The patch that this nanobody covers on the sulfur carrier protein ThiS, from PVC group bacteria, is a mostly hydrophobic stretch of beta strands, bordered by loops, part of a helix and a glycine-rich tail. Every structure and binding outcome described here is a computer prediction, not a measurement.

Target sequence: MTRKGMDEMKLTVNGEEHDHQGDGSIDALLEELGAKKEHTALMLNGTVIPSEDWNATTLKENDEIEMLVFVGGG

Starting nanobody: EVQLVESGGGLVQPGGSLTLSCAASGFTFSIYFMAWYRQAPGKKRELVAGVFKNGGAFYMDSVKGRFTISRDNAKNSVYLQMNSLRAEDTAVYYCAARLGLNPNYDYWGQGTLVTVSS

Computed backbone of the complex, before any changes:
Amino acid sequence: MTRKGMDEMKLTVNGEEHDHQGDGSIDALLEELGAKKEHTALMLNGTVIPSEDWNATTLKENDEIEMLVFVGGG
Amino acid sequence: EVQLVESGGGLVQPGGSLTLSCAASGFTFSIYFMAWYRQAPGKKRELVAGVFKNGGAFYMDSVKGRFTISRDNAKNSVYLQMNSLRAEDTAVYYCAARLGLNPNYDYWGQGTLVTVSS
């Protein structure tokens, strides 16, 4: 028996509730939010996670994310 | 009215240090993300470092290990400690403030010039 889909994972992103539909990776979250990884700084539960550590990070229910997306100003 | 006022720029020799300050007024500083940008002659403005409202900091690779960003919410101020300065750090440095996921910065300072030259 295969479970249909995955339950939504409730996160808080910049103080607002976000229903994460992906696999709990930071890459999936960024895709949902339309943010490019090379233009994003991220803090998880009060700790800044450098982009080189994102692959080893798995989000969980009720995680609190703060993001700074710096775009195109380039 | 909102103001971001940078100070602390100047002329410094390679290997030297400077501390930049950004004094903020006219908005609720404590809930804003703060960042330093720089623009070298003939180049686009680029991010240097940023600091989340709780003091968590991040840095671009070009300055990691040499620069430290910090904030003092009681003084409505952001700082950039620049060590081991190099000629390529020469630029006008700007303080900027933003709220939330909006990719555009709400407020920018006028800039302070840093020149690294022997």

Numbering runs sequentially along each chain, without an antibody scheme. At the start, binder F33 in CDR1 rests on target N14, M67 and L68. In CDR2, binder F52 and F58 lie on the strands, and K53 forms a salt bridge with target E66. CDR3 reaches target M67 to V69 and V71, while the binder's framework residues L47 and M60 meet target F70. Each trial makes swaps in the parent, the best binder so far, and is judged against it.

Trial 1 combines F33->I and Y105->Q, and computed binding goes up sharply. I33 only grazes the surface where the ring sat, and position 105 has no steady contact before or after. Binder L47 gains target L68, while binder F58 loses target F70. A smaller residue at 33 may relieve crowding, but the contacts do not settle which swap matters. Both carry forward.

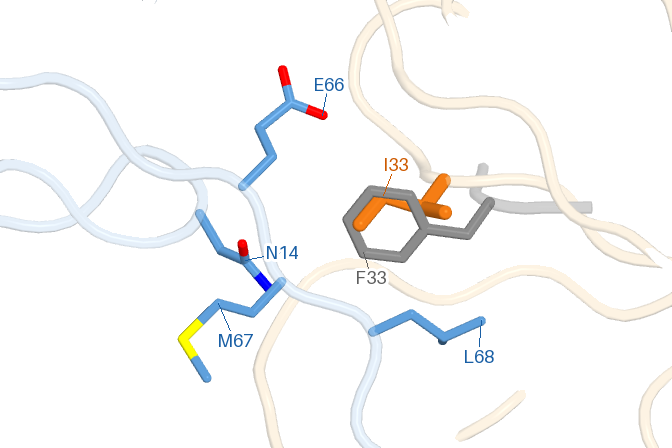
F33->I beside target N14, E66, M67 and L68, with the old side chain gray, the new one orange and the target's residues blue. Throughout, dashed lines are the polar contacts of just the one model drawn; only those that persist from model to model count as bonds in the text.

With K53->N and N54->S in trial 2, computed binding goes far down. The parent's K53 pairs with target E66, and its N54 touches target M43 and hydrogen-bonds to the backbone of target G46. Shorter side chains might miss these partners, though the variant cannot be placed reliably enough to tell.

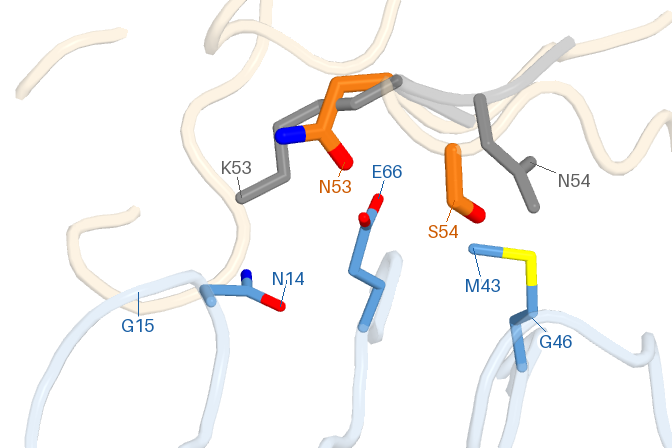
K53->N and N54->S, overlaid on the parent's pose, near target M43, G46 and E66.

Trial 3, I33->F with F52->Y, is computed to be strongly unfavorable, and no trustworthy pose emerges. The parent's F52 nestles among target A41, L42, M43, V48, E66 and M67. Burying a hydroxyl in that largely nonpolar spot could be costly, but restoring F33 may also contribute.

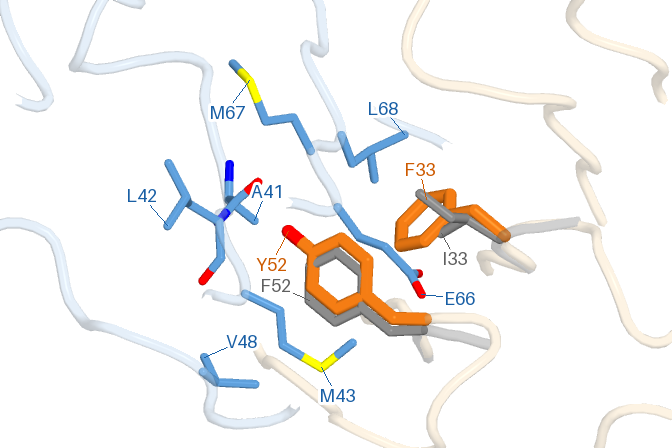
I33->F and F52->Y, overlaid on the parent's pose, with target M43, V48 and L68.

Trial 4 pairs F52->L with F58->Y, and computed binding falls steeply. The new contacts are uncertain. Leucine gives up the broad, flat face at 52, and tyrosine adds a polar group to a ring that lay against target A41 and L68. Either could spoil the fit.

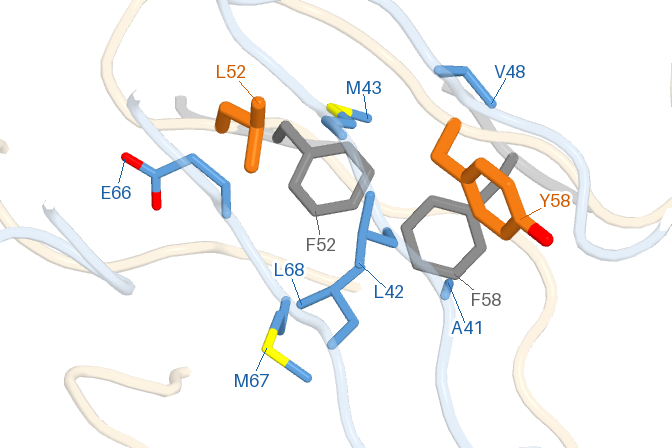
F52->L and F58->Y among target A41, M43, V48 and L68.

In trial 5, F58->M alone sends computed binding far down, leaving the binder's placement unresolved. Methionine is hydrophobic but flexible, which suggests that target A41 and L68 call for a particular shape as well as nonpolar character.

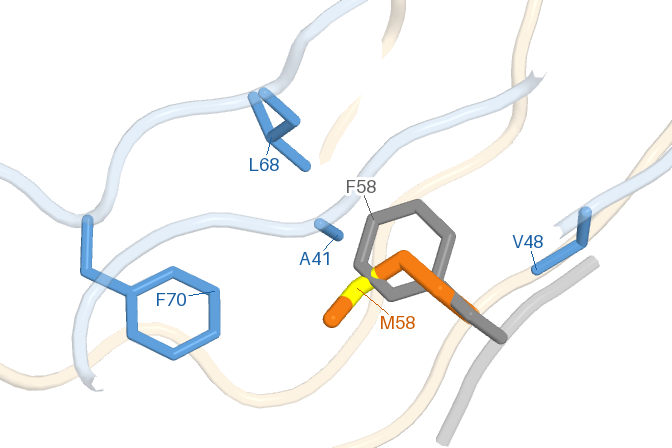
F58->M near target A41, V48, L68 and F70.

Trial 6 makes F58->I, which is computed to be highly unfavorable. Again there is no dependable pose. Isoleucine branches near the backbone and probably cannot reproduce the way the ring lies over target A41 and L68.

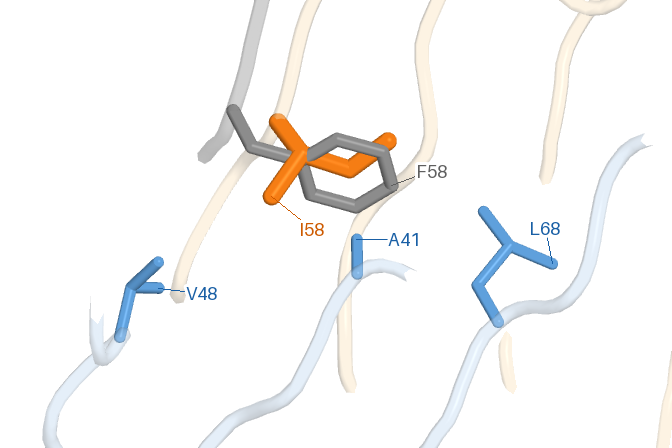
F58->I beside target A41, V48 and L68.

G56->A and L101->V come together in trial 7, and computed binding goes down. Binder A56 brushes target M43 as well as V48, while binder 101 keeps target V13 but trades target L33 for N14. Exchanging a hydrophobic partner for a polar one is a plausible cost, although the swaps cannot be separated.

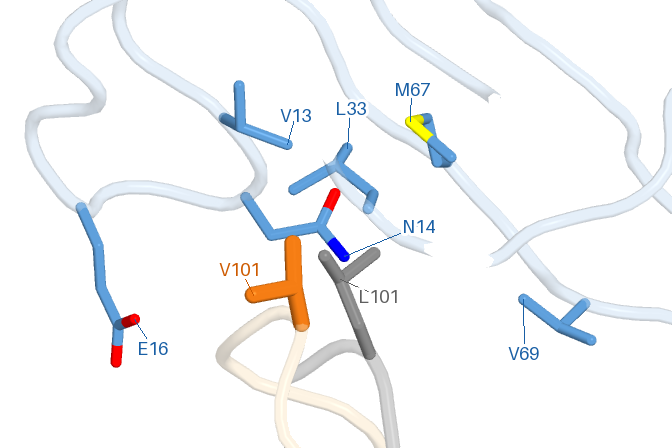
L101->V with target V13, N14 and L33.

Trial 8 introduces F58->V and L99->N, a pair computed to be unfavorable. Binder 99 only skims target N14 either way. Binder V58 keeps target A41 but shifts from target L68 to V48, and binder I33 and F52 close in on target L68. The salt bridge to target E66 disappears, as does binder M60's contact with target F70, suggesting a disturbance that spreads beyond the swaps.

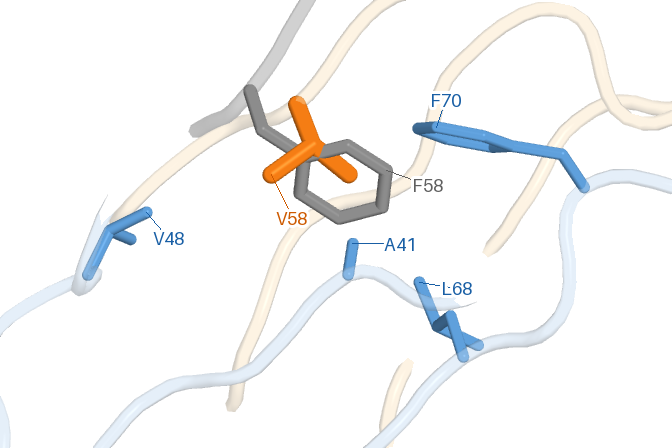
F58->V among target A41, V48, L68 and F70.

Under F52->Y and L101->Y in trial 9, computed binding drops heavily, with no reliable complex to inspect. The hydroxyl at 52 is again a suspect, and a bulky ring at 101 may not fit where leucine met target V13 and L33.

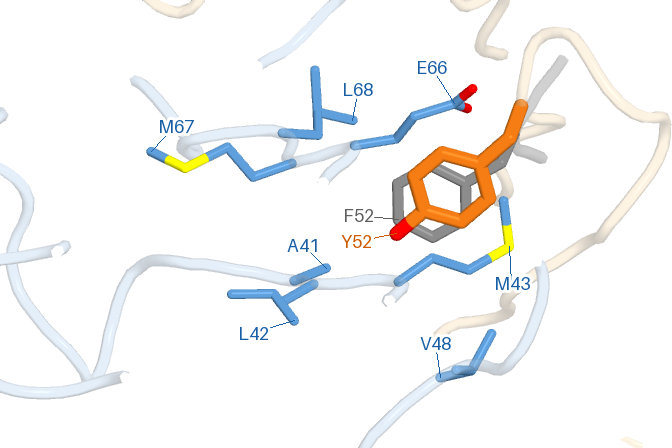
F52->Y beside target A41, L42, M43 and V48.

Trial 10 is L101->S, and computed binding goes down. Serine loses target L33 and only grazes target V13 and N14, while binder L47 slips off target L68. This lone swap suggests that position 101 needs enough hydrophobic reach to fill its corner of the site.

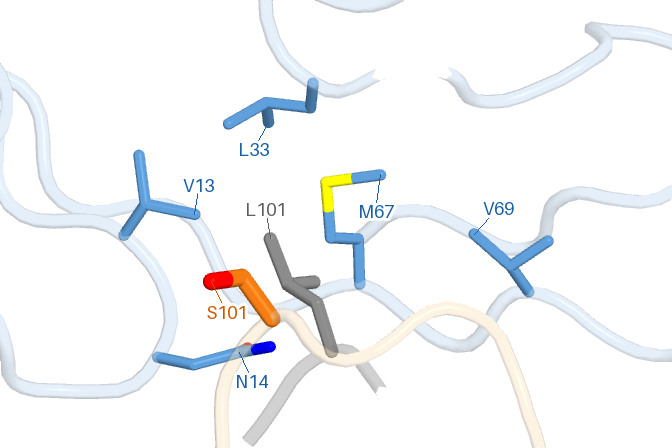
L101->S near target V13, N14 and L33.

R98->Q, in trial 11, is computed to be favorable. Both side chains lean on target L68, but now binder G100 makes a backbone hydrogen bond with target V69, and binder I33 settles against target L68. In exchange, binder L47, N54 and L101 lose their links to target L68, G46 and V13, respectively. A shorter, neutral side chain may suit this nonpolar spot, where arginine had no salt bridge. Q98 joins the parent.

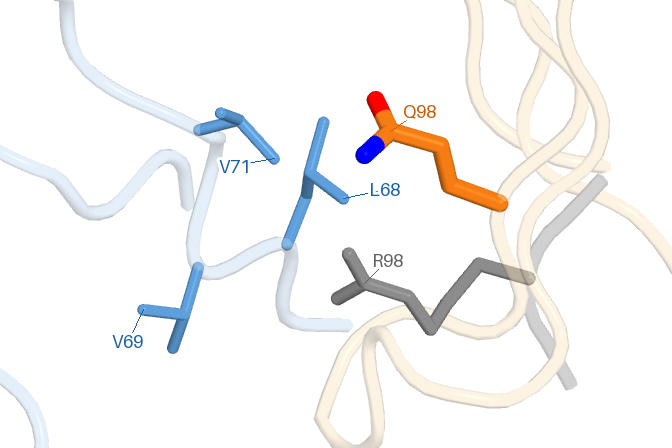
R98->Q with target L68, V69 and V71.

Trial 12 applies F58->V by itself, and computed binding declines. Valine again exchanges target L68 for V48. Binder L47, F52 and L101 gain hydrophobic contacts, but binder M60 loses target F70, and the backbone bond to target V69 goes. The contacts do not explain why valine costs less than isoleucine did in the earlier parent.

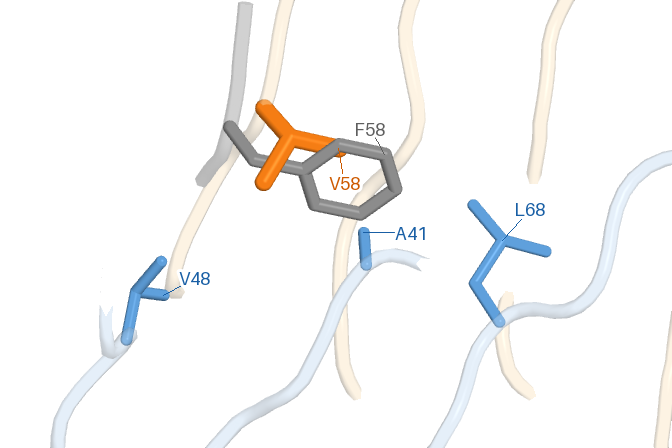
F58->V beside target A41, V48 and L68.

For F58->P in trial 13, computed binding goes down sharply, and the pose is left in doubt. Proline removes the ring from target A41 and L68. It also lacks a backbone NH, so it may distort the binder's own strand.

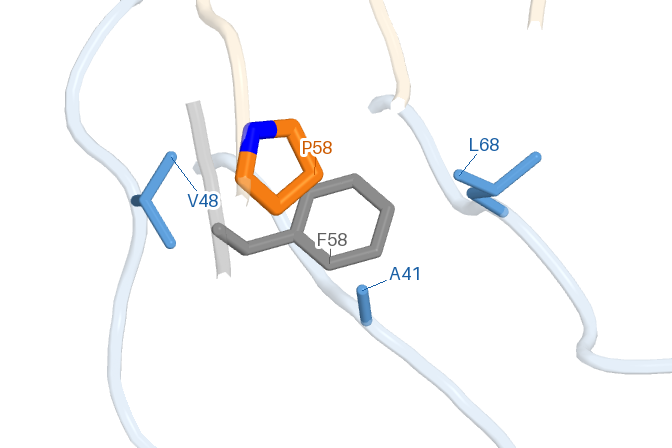
F58->P near target A41, V48 and L68.

Trial 14 brings K53->T and L101->I, and computed binding goes up. In this parent K53 has no salt bridge, and threonine keeps the backbone hydrogen bond to target E66 while adding one through its side chain. Binder 101 moves from target N14 and M67 to the wholly hydrophobic L33 and V69. Packing around target L68 rearranges, and binder G100 loses its bond to target V69. Either swap could account for the gain, and both enter the parent.

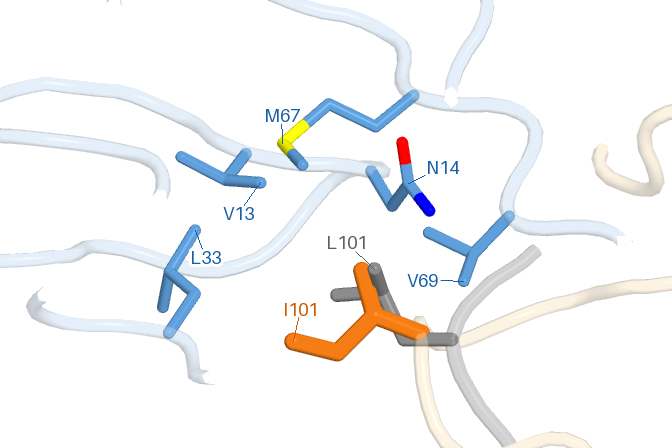
L101->I among target N14, L33, M67 and V69.

Trial 15, N54->D with F58->Y, is computed to be unfavorable. Tyrosine keeps the ring's contacts, now target A41 and F70. Aspartate stays against target M43 but loses the hydrogen bond to the backbone of target G46, probably because it lacks asparagine's donor group. The added hydroxyl at 58 may carry a cost too.

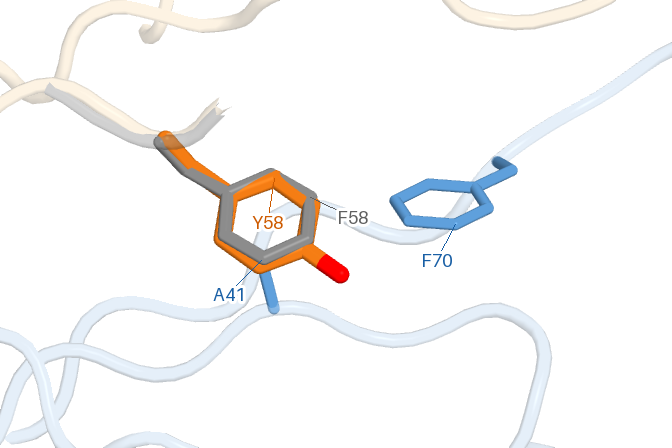
F58->Y with target A41 and F70.

After T53->E and F58->V in trial 16, computed binding falls a long way. Binder E53 gives up the hydrogen bonds to target E66 and sets a negative charge beside it, which should repel. Binder V58 and M60 both lose target F70. Since valine alone was milder in an earlier parent, the like charges probably deepen the loss.

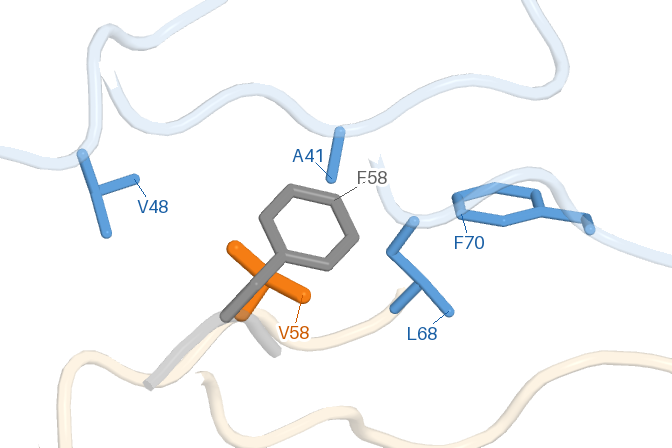
F58->V near target A41, L68 and F70.

Trial 17 combines N54->H and F58->S, and computed binding goes far down, with no convincing placement. Histidine may not reproduce asparagine's bond to target G46, and serine offers target A41 and F70 almost no nonpolar surface.

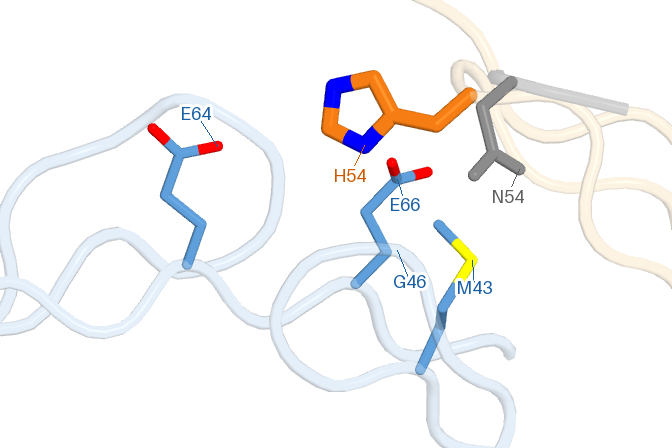
N54->H beside target M43, G46, E64 and E66.

I33->L with F52->Y, in trial 18, is computed to be very unfavorable. The pose is too uncertain to show whether leucine keeps isoleucine's hold on target E66 and L68. Tyrosine at 52 has now fared badly with three different companions, which implicates it without isolating it.

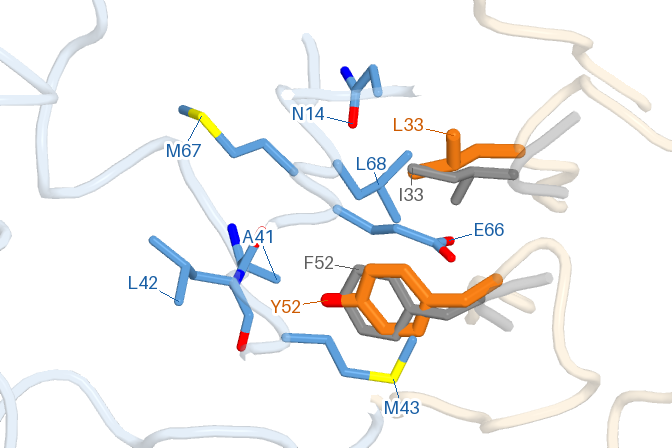
I33->L and F52->Y among target M43, E66 and L68.

Trial 19 makes G50->Q and F52->T, and computed binding drops steeply, leaving no credible pose. Binder G50 lies just within reach of target L68, so glutamine may crowd it, while threonine is probably too small to replace the ring at 52.

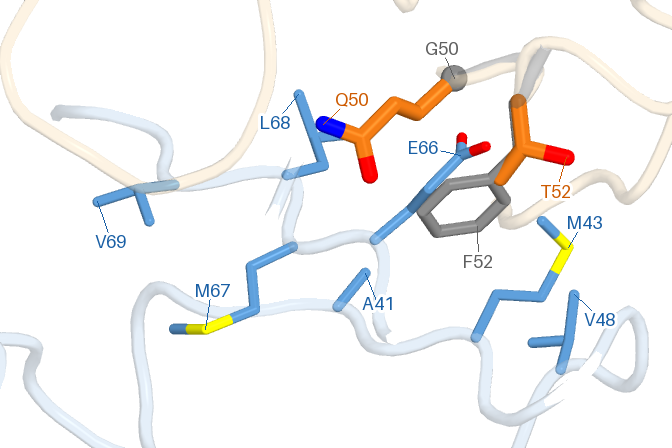
G50->Q and F52->T, overlaid on the parent's pose, near target A41, M43 and L68.

The best design overall comes from trial 14. It carries F33->I, K53->T, R98->Q, L101->I and Y105->Q, its computed binding is far above the start's, and its interface is predicted with confidence.

Final nanobody: EVQLVESGGGLVQPGGSLTLSCAASGFTFSIYIMAWYRQAPGKKRELVAGVFTNGGAFYMDSVKGRFTISRDNAKNSVYLQMNSLRAEDTAVYYCAAQLGINPNQDYWGQGTLVTVSS

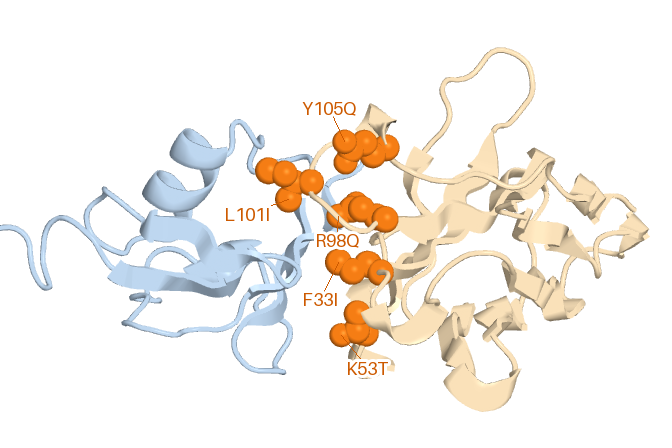
The final complex, with the target pale blue, the binder pale orange and side chains that differ from the start as orange spheres.

Against this surface, the predictions favor a hydrophobic core built on two phenylalanines: binder F52 over target A41 to M43 and V48, and binder F58 against target A41 and F70. The case for F58 is more direct, since F52 is only ever swapped in company. Around them, the favored design has isoleucine at 33 beside target L68, isoleucine at 101 reaching target L33 and V69, and framework Y37, L47 and M60 gathered around target F70.

For polar contacts, the predictions favor neutral hydrogen-bonding side chains: binder T53 for target E66, binder N54 for the backbone of target G46, and binder Q98 for the backbone of target M67 and V69. They argue against removing either ring or adding a hydroxyl to it, shrinking binder position 101, or placing a negative charge next to target E66.